# Mutating a nanobody against a cytosolic protein from Bacillaceae

The target is a cytosolic protein from Bacillaceae, or possibly one domain of it.

Target sequence: MDQINHTGLISGMNDLSQLEAAVKSAQKMVGSATMQMDSEAMNHAKKAIDDAKSIMNRVNQTGVDQDLIQQQEKLLDQCEHQLIEAKDS

Starting nanobody, numbered sequentially along its chain: QVQLVESGGGLVQVGGSLRLSCVVSGSVSNIIYIGWYRQAPGKRREMVADIFSSGTLFYAGSVKGRFTISRDNAKKTSYLQMNNVKPEDTGVYYCRLLSRDSYWGQGTQVTVSS

Modelled complex:
């Protein structure tokens, strides 16, 4: 059972789920931070974005479908763009 | 020392085209995006177009379909192709590079005239 779950294919799908969760968390933190316009909340949202980027880089080294990764990357870029716009205003 | 130098600004007739360039000199790590901003007289500086390191693009609604941002990583240069320009496009155009810090160029004047 454990060896089946540790195949490269299963590992890649688990890593993708981690990426999706990290991106969702970043989306929530950016949304909250931009509503509050609070510098500490924005720093925490930036950290969440950076953490998701780290996970994404790791997932890119697997055999996971690149379209699925690119979808998450675009969502993360949207988070980054929203945070930048809020900091600039 | 990171420096951004814009060029290509000038006088252009309504409906015409102009290509702006931004050359980045110096070393910068962990670049998030390169963008173009503009400031018209009496207005706030506004985003025009961004290109993220991933290739993701963002455009202001007022320029979408008319302007195209691109980059040449070998030349450390970003381009803003401005087509079908309008009087509302008049302003100083700034290049911005965002990494851990934000770096701005000095700006290049674009004037759309009759």
């Amino acid at each position: 059972m454990d060896q089946i779950n540790h195949t490269g294919l299963i590992s890649g799908m688990n890593d993708l789920s981690q990426l999706e969760a990290a991106v969702k968390s970043a989306q929530k933190m950016v949304g909250s931070a931009t509503m509050q316009m609070d510098s500490e909340a924005m720093n925490h949202a930036k950290k969440a974005i950076d953490d998701a980027k780290s996970i994404m880089n790791r997932v890119n080294q697997t055999g996971v479908d690149q379209d699925l990764i690119q979808q998450q990357e675009k969502l993360l870029d949207q988070c980054e763009h929203q945070l930048i716009e809020a900091k600039d205003s | 020392q990171v420096q951004l130098v814009e060029s290509g600004g000038g006088l252009v007739q309504v409906g015409g085209s102009l290509r702006l360039s931004c050359v980045v000199s110096g070393s910068v790590s962990n670049i998030i995006y390169i963008g173009w901003y503009r400031q018209a007289p009496g207005k706030r500086r506004e985003m025009v177009a961004d290109i993220f390191s991933s290739g993701t693009l963002f455009y202001a609604g007022s320029v979408k379909g008319r302007f195209t941002i691109s980059r040449d990583n070998a030349k450390k240069t970003s381009y803003l192709q401005m087509n079908n320009v309008k009087p509302e496009d008049t302003g100083v155009y700034y290049c911005r590079l965002l990494s851990r810090d934000s770096y701005w160029g000095q700006g290049t004047q674009v004037t759309v005239s009759s």

All structures and binding effects described here are computed predictions, not experimental measurements.

## 1. Y33N

The first candidate makes the CDR1 mutation Y33N and shows a large predicted loss against its parent, the starting nanobody. The binder's Y33 rests against the target's I84, whereas with asparagine the model finds no reliable bound arrangement. A small, polar amide is probably a poor substitute for an aromatic ring beside a hydrophobic side chain.

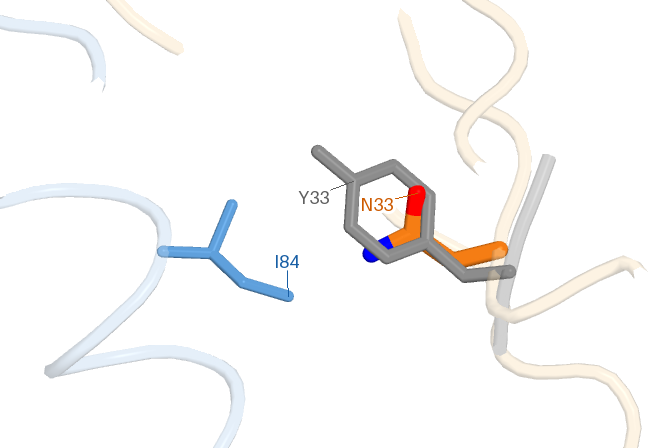
Y33N near the target's I84, with the old side chain in gray, the new one in orange and target residues in blue. Only one of the repeated predictions is pictured each time, with dashes for its possible hydrogen bonds; a bond that most other predictions lack is treated as absent in the text.

## 2. F52N

F52N, in CDR2, is predicted to diminish binding sharply. The parent's phenylalanine lies across the target's D77 and H81, about one helical turn apart, and the candidate cannot be placed with confidence. Asparagine can form hydrogen bonds, but it likely covers too little of this surface.

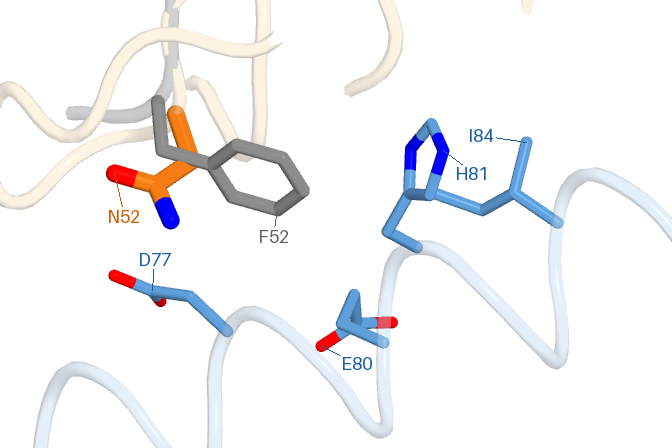
F52N superimposed on the parent's pose, with target residues D77, E80, H81 and I84.

## 3. I32M and Y33V

Together, I32M and Y33V bring a predicted loss. In the parent, these CDR1 positions press against the target's E80 and I84, respectively. Now M32 only grazes the target's K53 and E80, and V33 hardly reaches I84. Looser packing may explain the result, though the two mutations' effects cannot be separated.

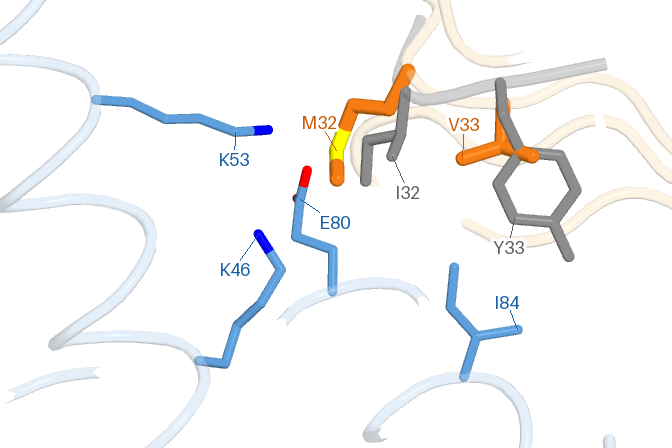
I32M and Y33V with target residues K46, K53, E80 and I84.

## 4. Y33R

A large predicted loss follows Y33R. The tyrosine's contact with the target's I84 gives way to an uncertain complex. Arginine might seem suited to so acidic a helix, but this spot appears to need a ring more than a positive charge.

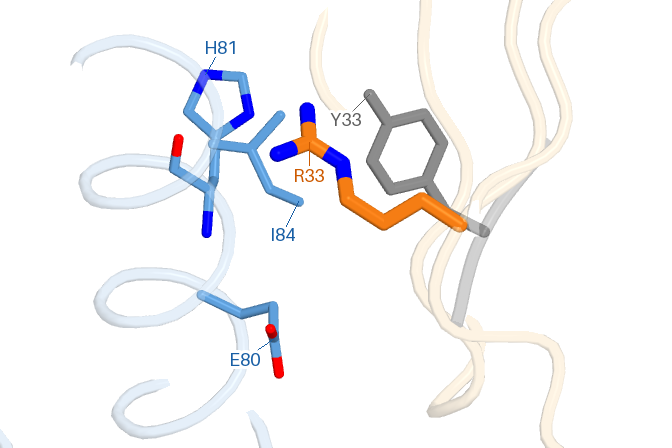
Y33R overlaid on the parent's pose, near the target's E80, H81 and I84.

## 5. T56I and F58Y

The CDR2 pair T56I and F58Y is predicted to diminish binding greatly. The parent's T56 touches and hydrogen-bonds to the target's D77, while its F58 lies against D77, Q78 and H81. The candidate yields no dependable pose. Isoleucine removes a hydroxyl that suits aspartate, and tyrosine adds one that may not fit, so either could be responsible.

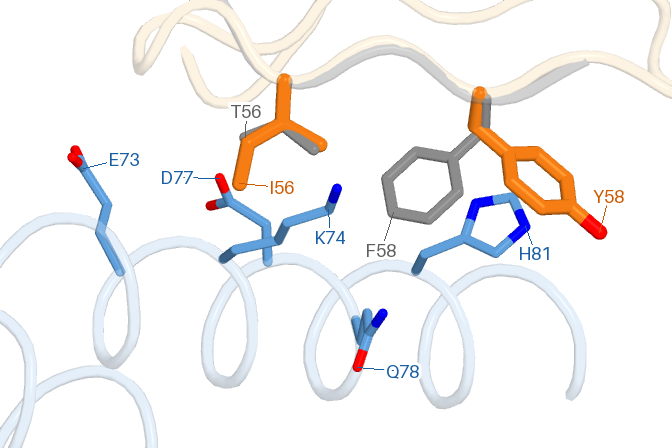
T56I and F58Y on the parent's pose, with the target's E73, K74, D77, Q78 and H81.

## 6. I32F

I32F gives a predicted gain, and this candidate becomes the parent. Phenylalanine leans on the target's E80, as isoleucine did, while the binder's framework residue Y37 acquires a hydrogen bond to the target's D88. The larger side chain may shift how the nanobody sits, but the local contact alone does not explain the result.

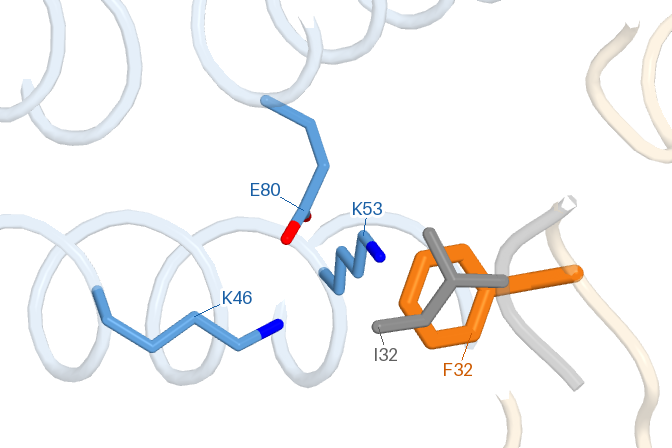
I32F with target residues K46, K53 and E80.

## 7. F32L, T56N and D101S

Combining F32L, T56N and the CDR3 mutation D101S produces a large predicted loss. In the parent, F32 meets the target's E80, T56 hydrogen-bonds to its D77, and D101 has no consistent partner on the target. The candidate's placement is unreliable. Losing the threonine hydroxyl is a plausible cause, but this combination cannot establish it.

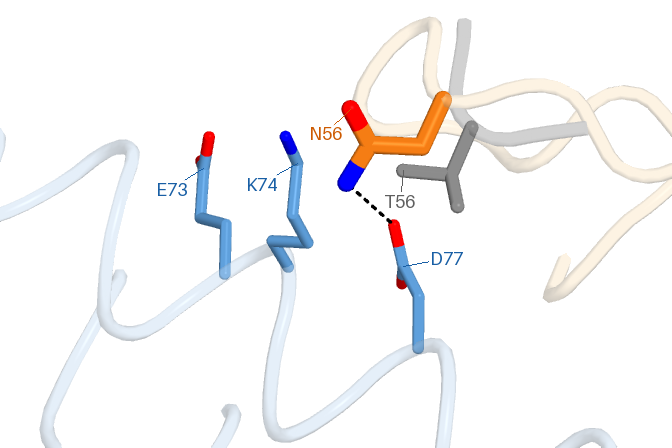
T56N beside the target's E73, K74 and D77.

## 8. F32Y and Y33R

With F32Y and Y33R, predicted binding falls steeply. The parent's two rings contact the target's E80 and I84, but the model cannot settle on a complex for the candidate. Y33R was already damaging alone, so this says little about tyrosine at position 32.

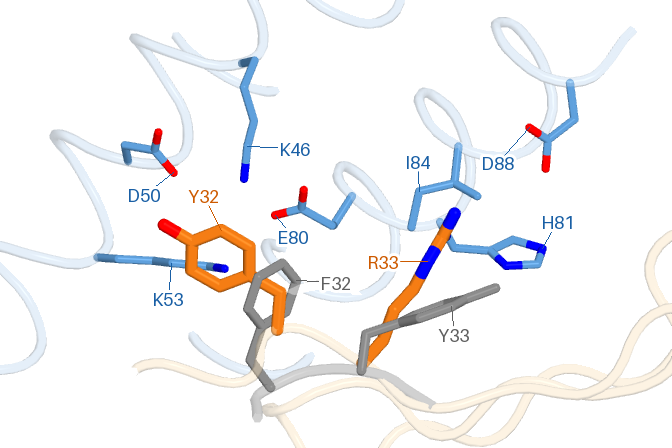
F32Y and Y33R superimposed on the parent's pose, with target residues including K53, E80, H81 and I84.

## 9. S54W

The CDR2 mutation S54W leads to a large predicted loss. The binder's serine sits against the target's E73 and hydrogen-bonds to D77, whereas tryptophan leaves the binding mode unresolved. Its bulky ring likely crowds a site suited to a small hydroxyl-bearing residue.

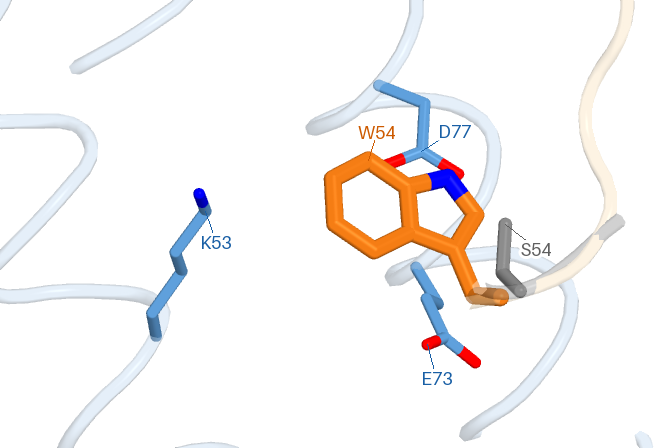
S54W overlaid on the parent's pose, near the target's K53, E73 and D77.

## 10. F52L

F52L is predicted to diminish binding substantially. In this parent, F52 spans the target's D77, E80 and H81, and no trustworthy pose emerges with leucine. Since leucine is also hydrophobic, the breadth and flatness of the ring probably matter.

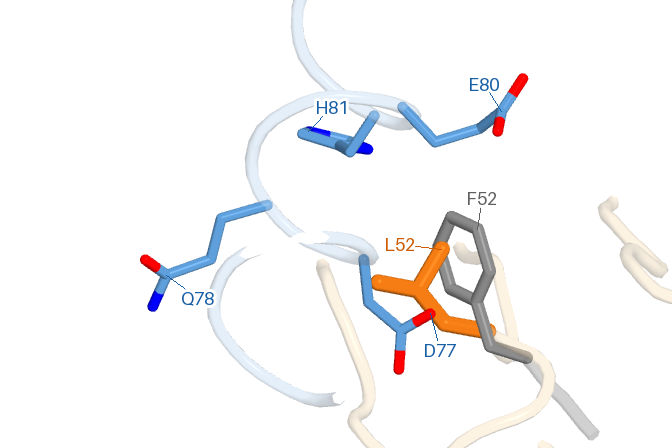
F52L on the parent's pose, with target residues D77, Q78, E80 and H81.

## 11. F32P and T56S

F32P and T56S together are predicted to boost binding, and both carry forward into the new parent. Proline gives up steady contact with the target, including E80. Serine keeps threonine's packing and hydrogen bond with the target's D77, and the binder's Y37 now also nestles against the target's D88. The contacts do not show which mutation helps, but they suggest that position 32 need not touch the target.

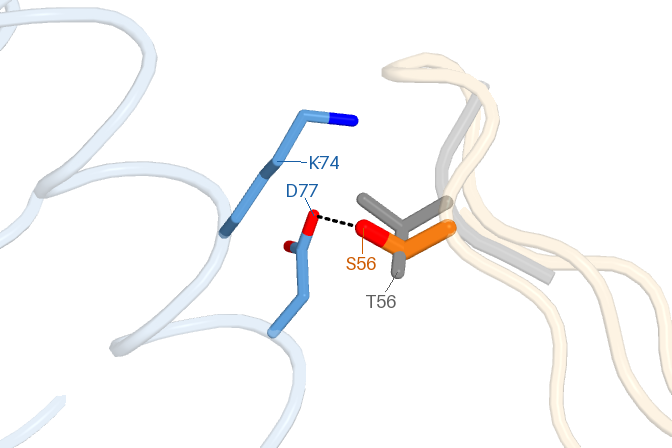
T56S beside the target's K74 and D77.

## 12. F52V and S56L

For F52V with S56L, the outcome is a large predicted loss. Valine replaces the ring covering the target's D77, E80 and H81, and leucine removes a hydroxyl bonded to D77. The resulting complex is too uncertain to interpret. Both mutations could plausibly weaken CDR2's hold on the helix.

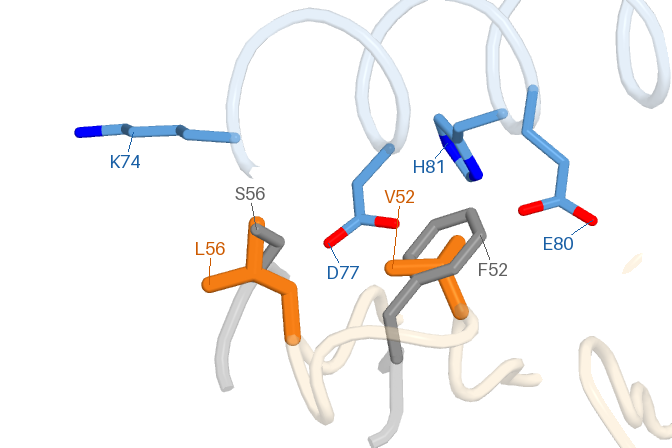
F52V and S56L with target residues K74, D77, E80 and H81.

## 13. P32I, S56T and L98R

The combination of P32I, S56T and the CDR3 mutation L98R delivers a predicted gain and becomes the parent. Where proline had no lasting contact, I32 touches the target's E80 and I84, and T56 preserves serine's interactions with D77. R98 rests on the target's I84, as leucine did, and adds a salt bridge to D88. Arginine seems well matched here, with a hydrocarbon stem for the isoleucine and a charged tip for the aspartate.

Other contacts rearrange. The binder's Y33 gains packing with the target's H81 and a hydrogen bond to E85. Its Y37 leaves the target's D88 to hydrogen-bond with E85, and its M47 loses contact with the target's H81. Because P32I and S56T restore the original residues, L98R is the only remaining difference from the start.

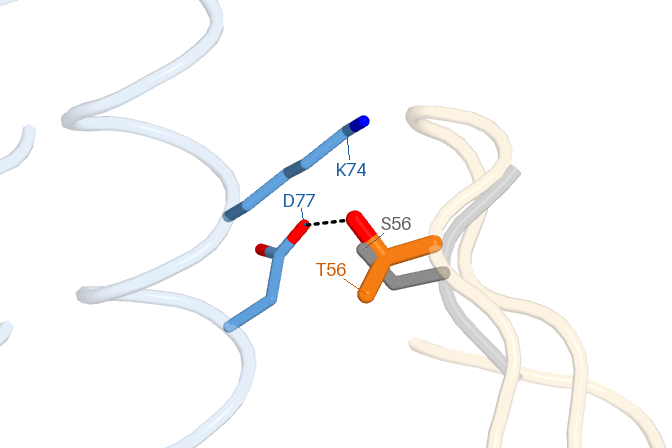
S56T beside the target's K74 and D77.

## 14. F52L

Applied to the new parent, F52L causes a large predicted loss. This time the pose can be read: leucine keeps contact with the target's D77 but loses E80 and H81, and the binder's S54 no longer rests against the target's E73. This supports the inference that the ring is needed to span the helix surface.

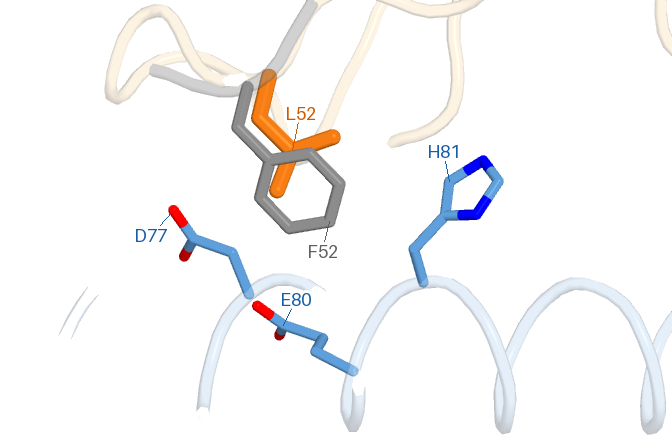
F52L with target residues D77, E80 and H81.

## 15. Y33L and F52L

Pairing Y33L with F52L is predicted to diminish binding severely. L33 still touches the target's I84 but lacks tyrosine's contact with H81 and hydrogen bond to E85, while L52 reaches only D77. The binder's Y37 and S54 lose their packing against the target's E85 and E73, respectively, and its R98 comes near the target's like-charged K87. F52L is costly by itself, so the share due to Y33L is unclear.

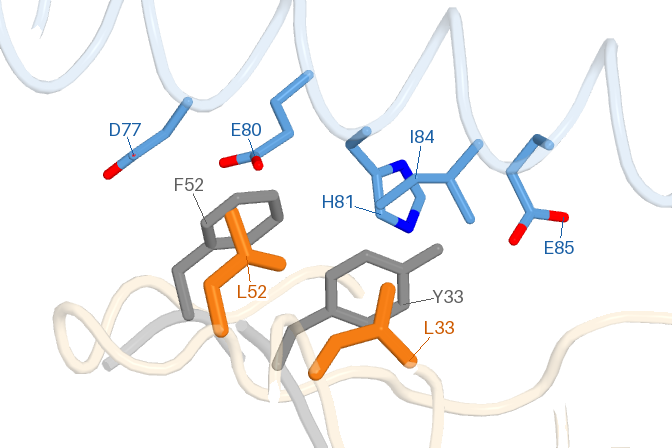
Y33L and F52L with the target's D77, E80, H81, I84 and E85.

## 16. S54W

On this parent, S54W again gives a large predicted loss. Serine's contact with the target's E73 and hydrogen bond to D77 are replaced by a complex the model cannot define. The same result in two backgrounds suggests a local problem of size or hydrogen bonding.

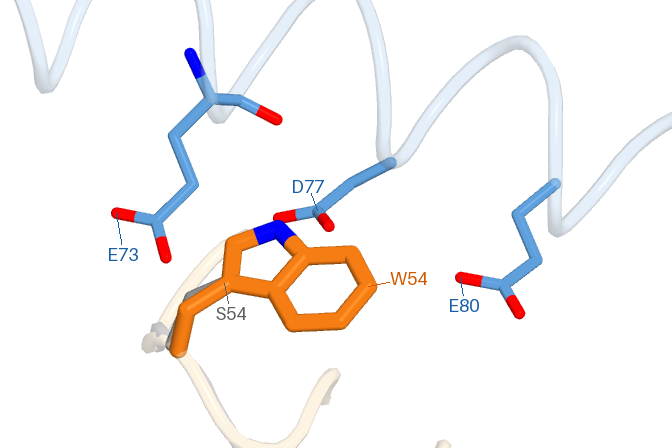
S54W superimposed on the parent's pose, near the target's E73, D77 and E80.

## What the target wants

The best design is candidate 13, with a confidently modelled interface and a large predicted gain over the starting nanobody. That comparison isolates L98R, the sole difference between them.

Final sequence: QVQLVESGGGLVQVGGSLRLSCVVSGSVSNIIYIGWYRQAPGKRREMVADIFSSGTLFYAGSVKGRFTISRDNAKKTSYLQMNNVKPEDTGVYYCRLRSRDSYWGQGTQVTVSS

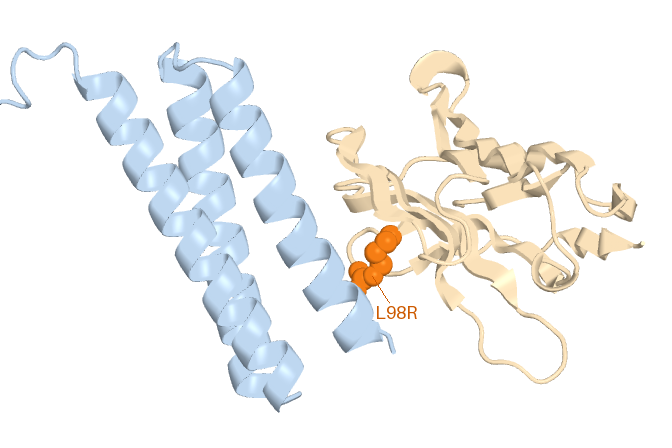
The final complex, with the target in pale blue, the binder in pale orange and the L98R side chain as orange spheres.

The predictions favor a binder that follows the target's acidic helical face from E73 to D88. At one end, they favor small hydroxyl-bearing side chains directed at the target's D77: serine at binder position 54, and threonine or serine at 56. In the middle, they favor the binder's aromatic rings, with F52 across the target's D77, E80 and H81, and Y33 against its H81, I84 and E85. The binder's F58 and Y37 extend this surface, though neither is mutated in isolation.

At the other end, the predictions favor well-placed positive charge. The binder's R96 forms salt bridges with the target's E85 and D88, while R98 combines contact with I84 and a salt bridge to D88. Binder position 32 appears more tolerant, accepting isoleucine, phenylalanine or proline in candidates with predicted gains. The binder's D50 hydrogen-bonds to the target's H81 but sits near the like-charged E85, a trade-off that remains untested.

The predictions argue against replacing the rings at binder positions 33 and 52, or putting tryptophan at 54. Removing the hydroxyl at 56 also looks risky, although that evidence comes only from combined mutations. Even on this acidic surface, the benefit of arginine depends on its position: it brings a predicted gain at 98 and a large predicted loss at 33.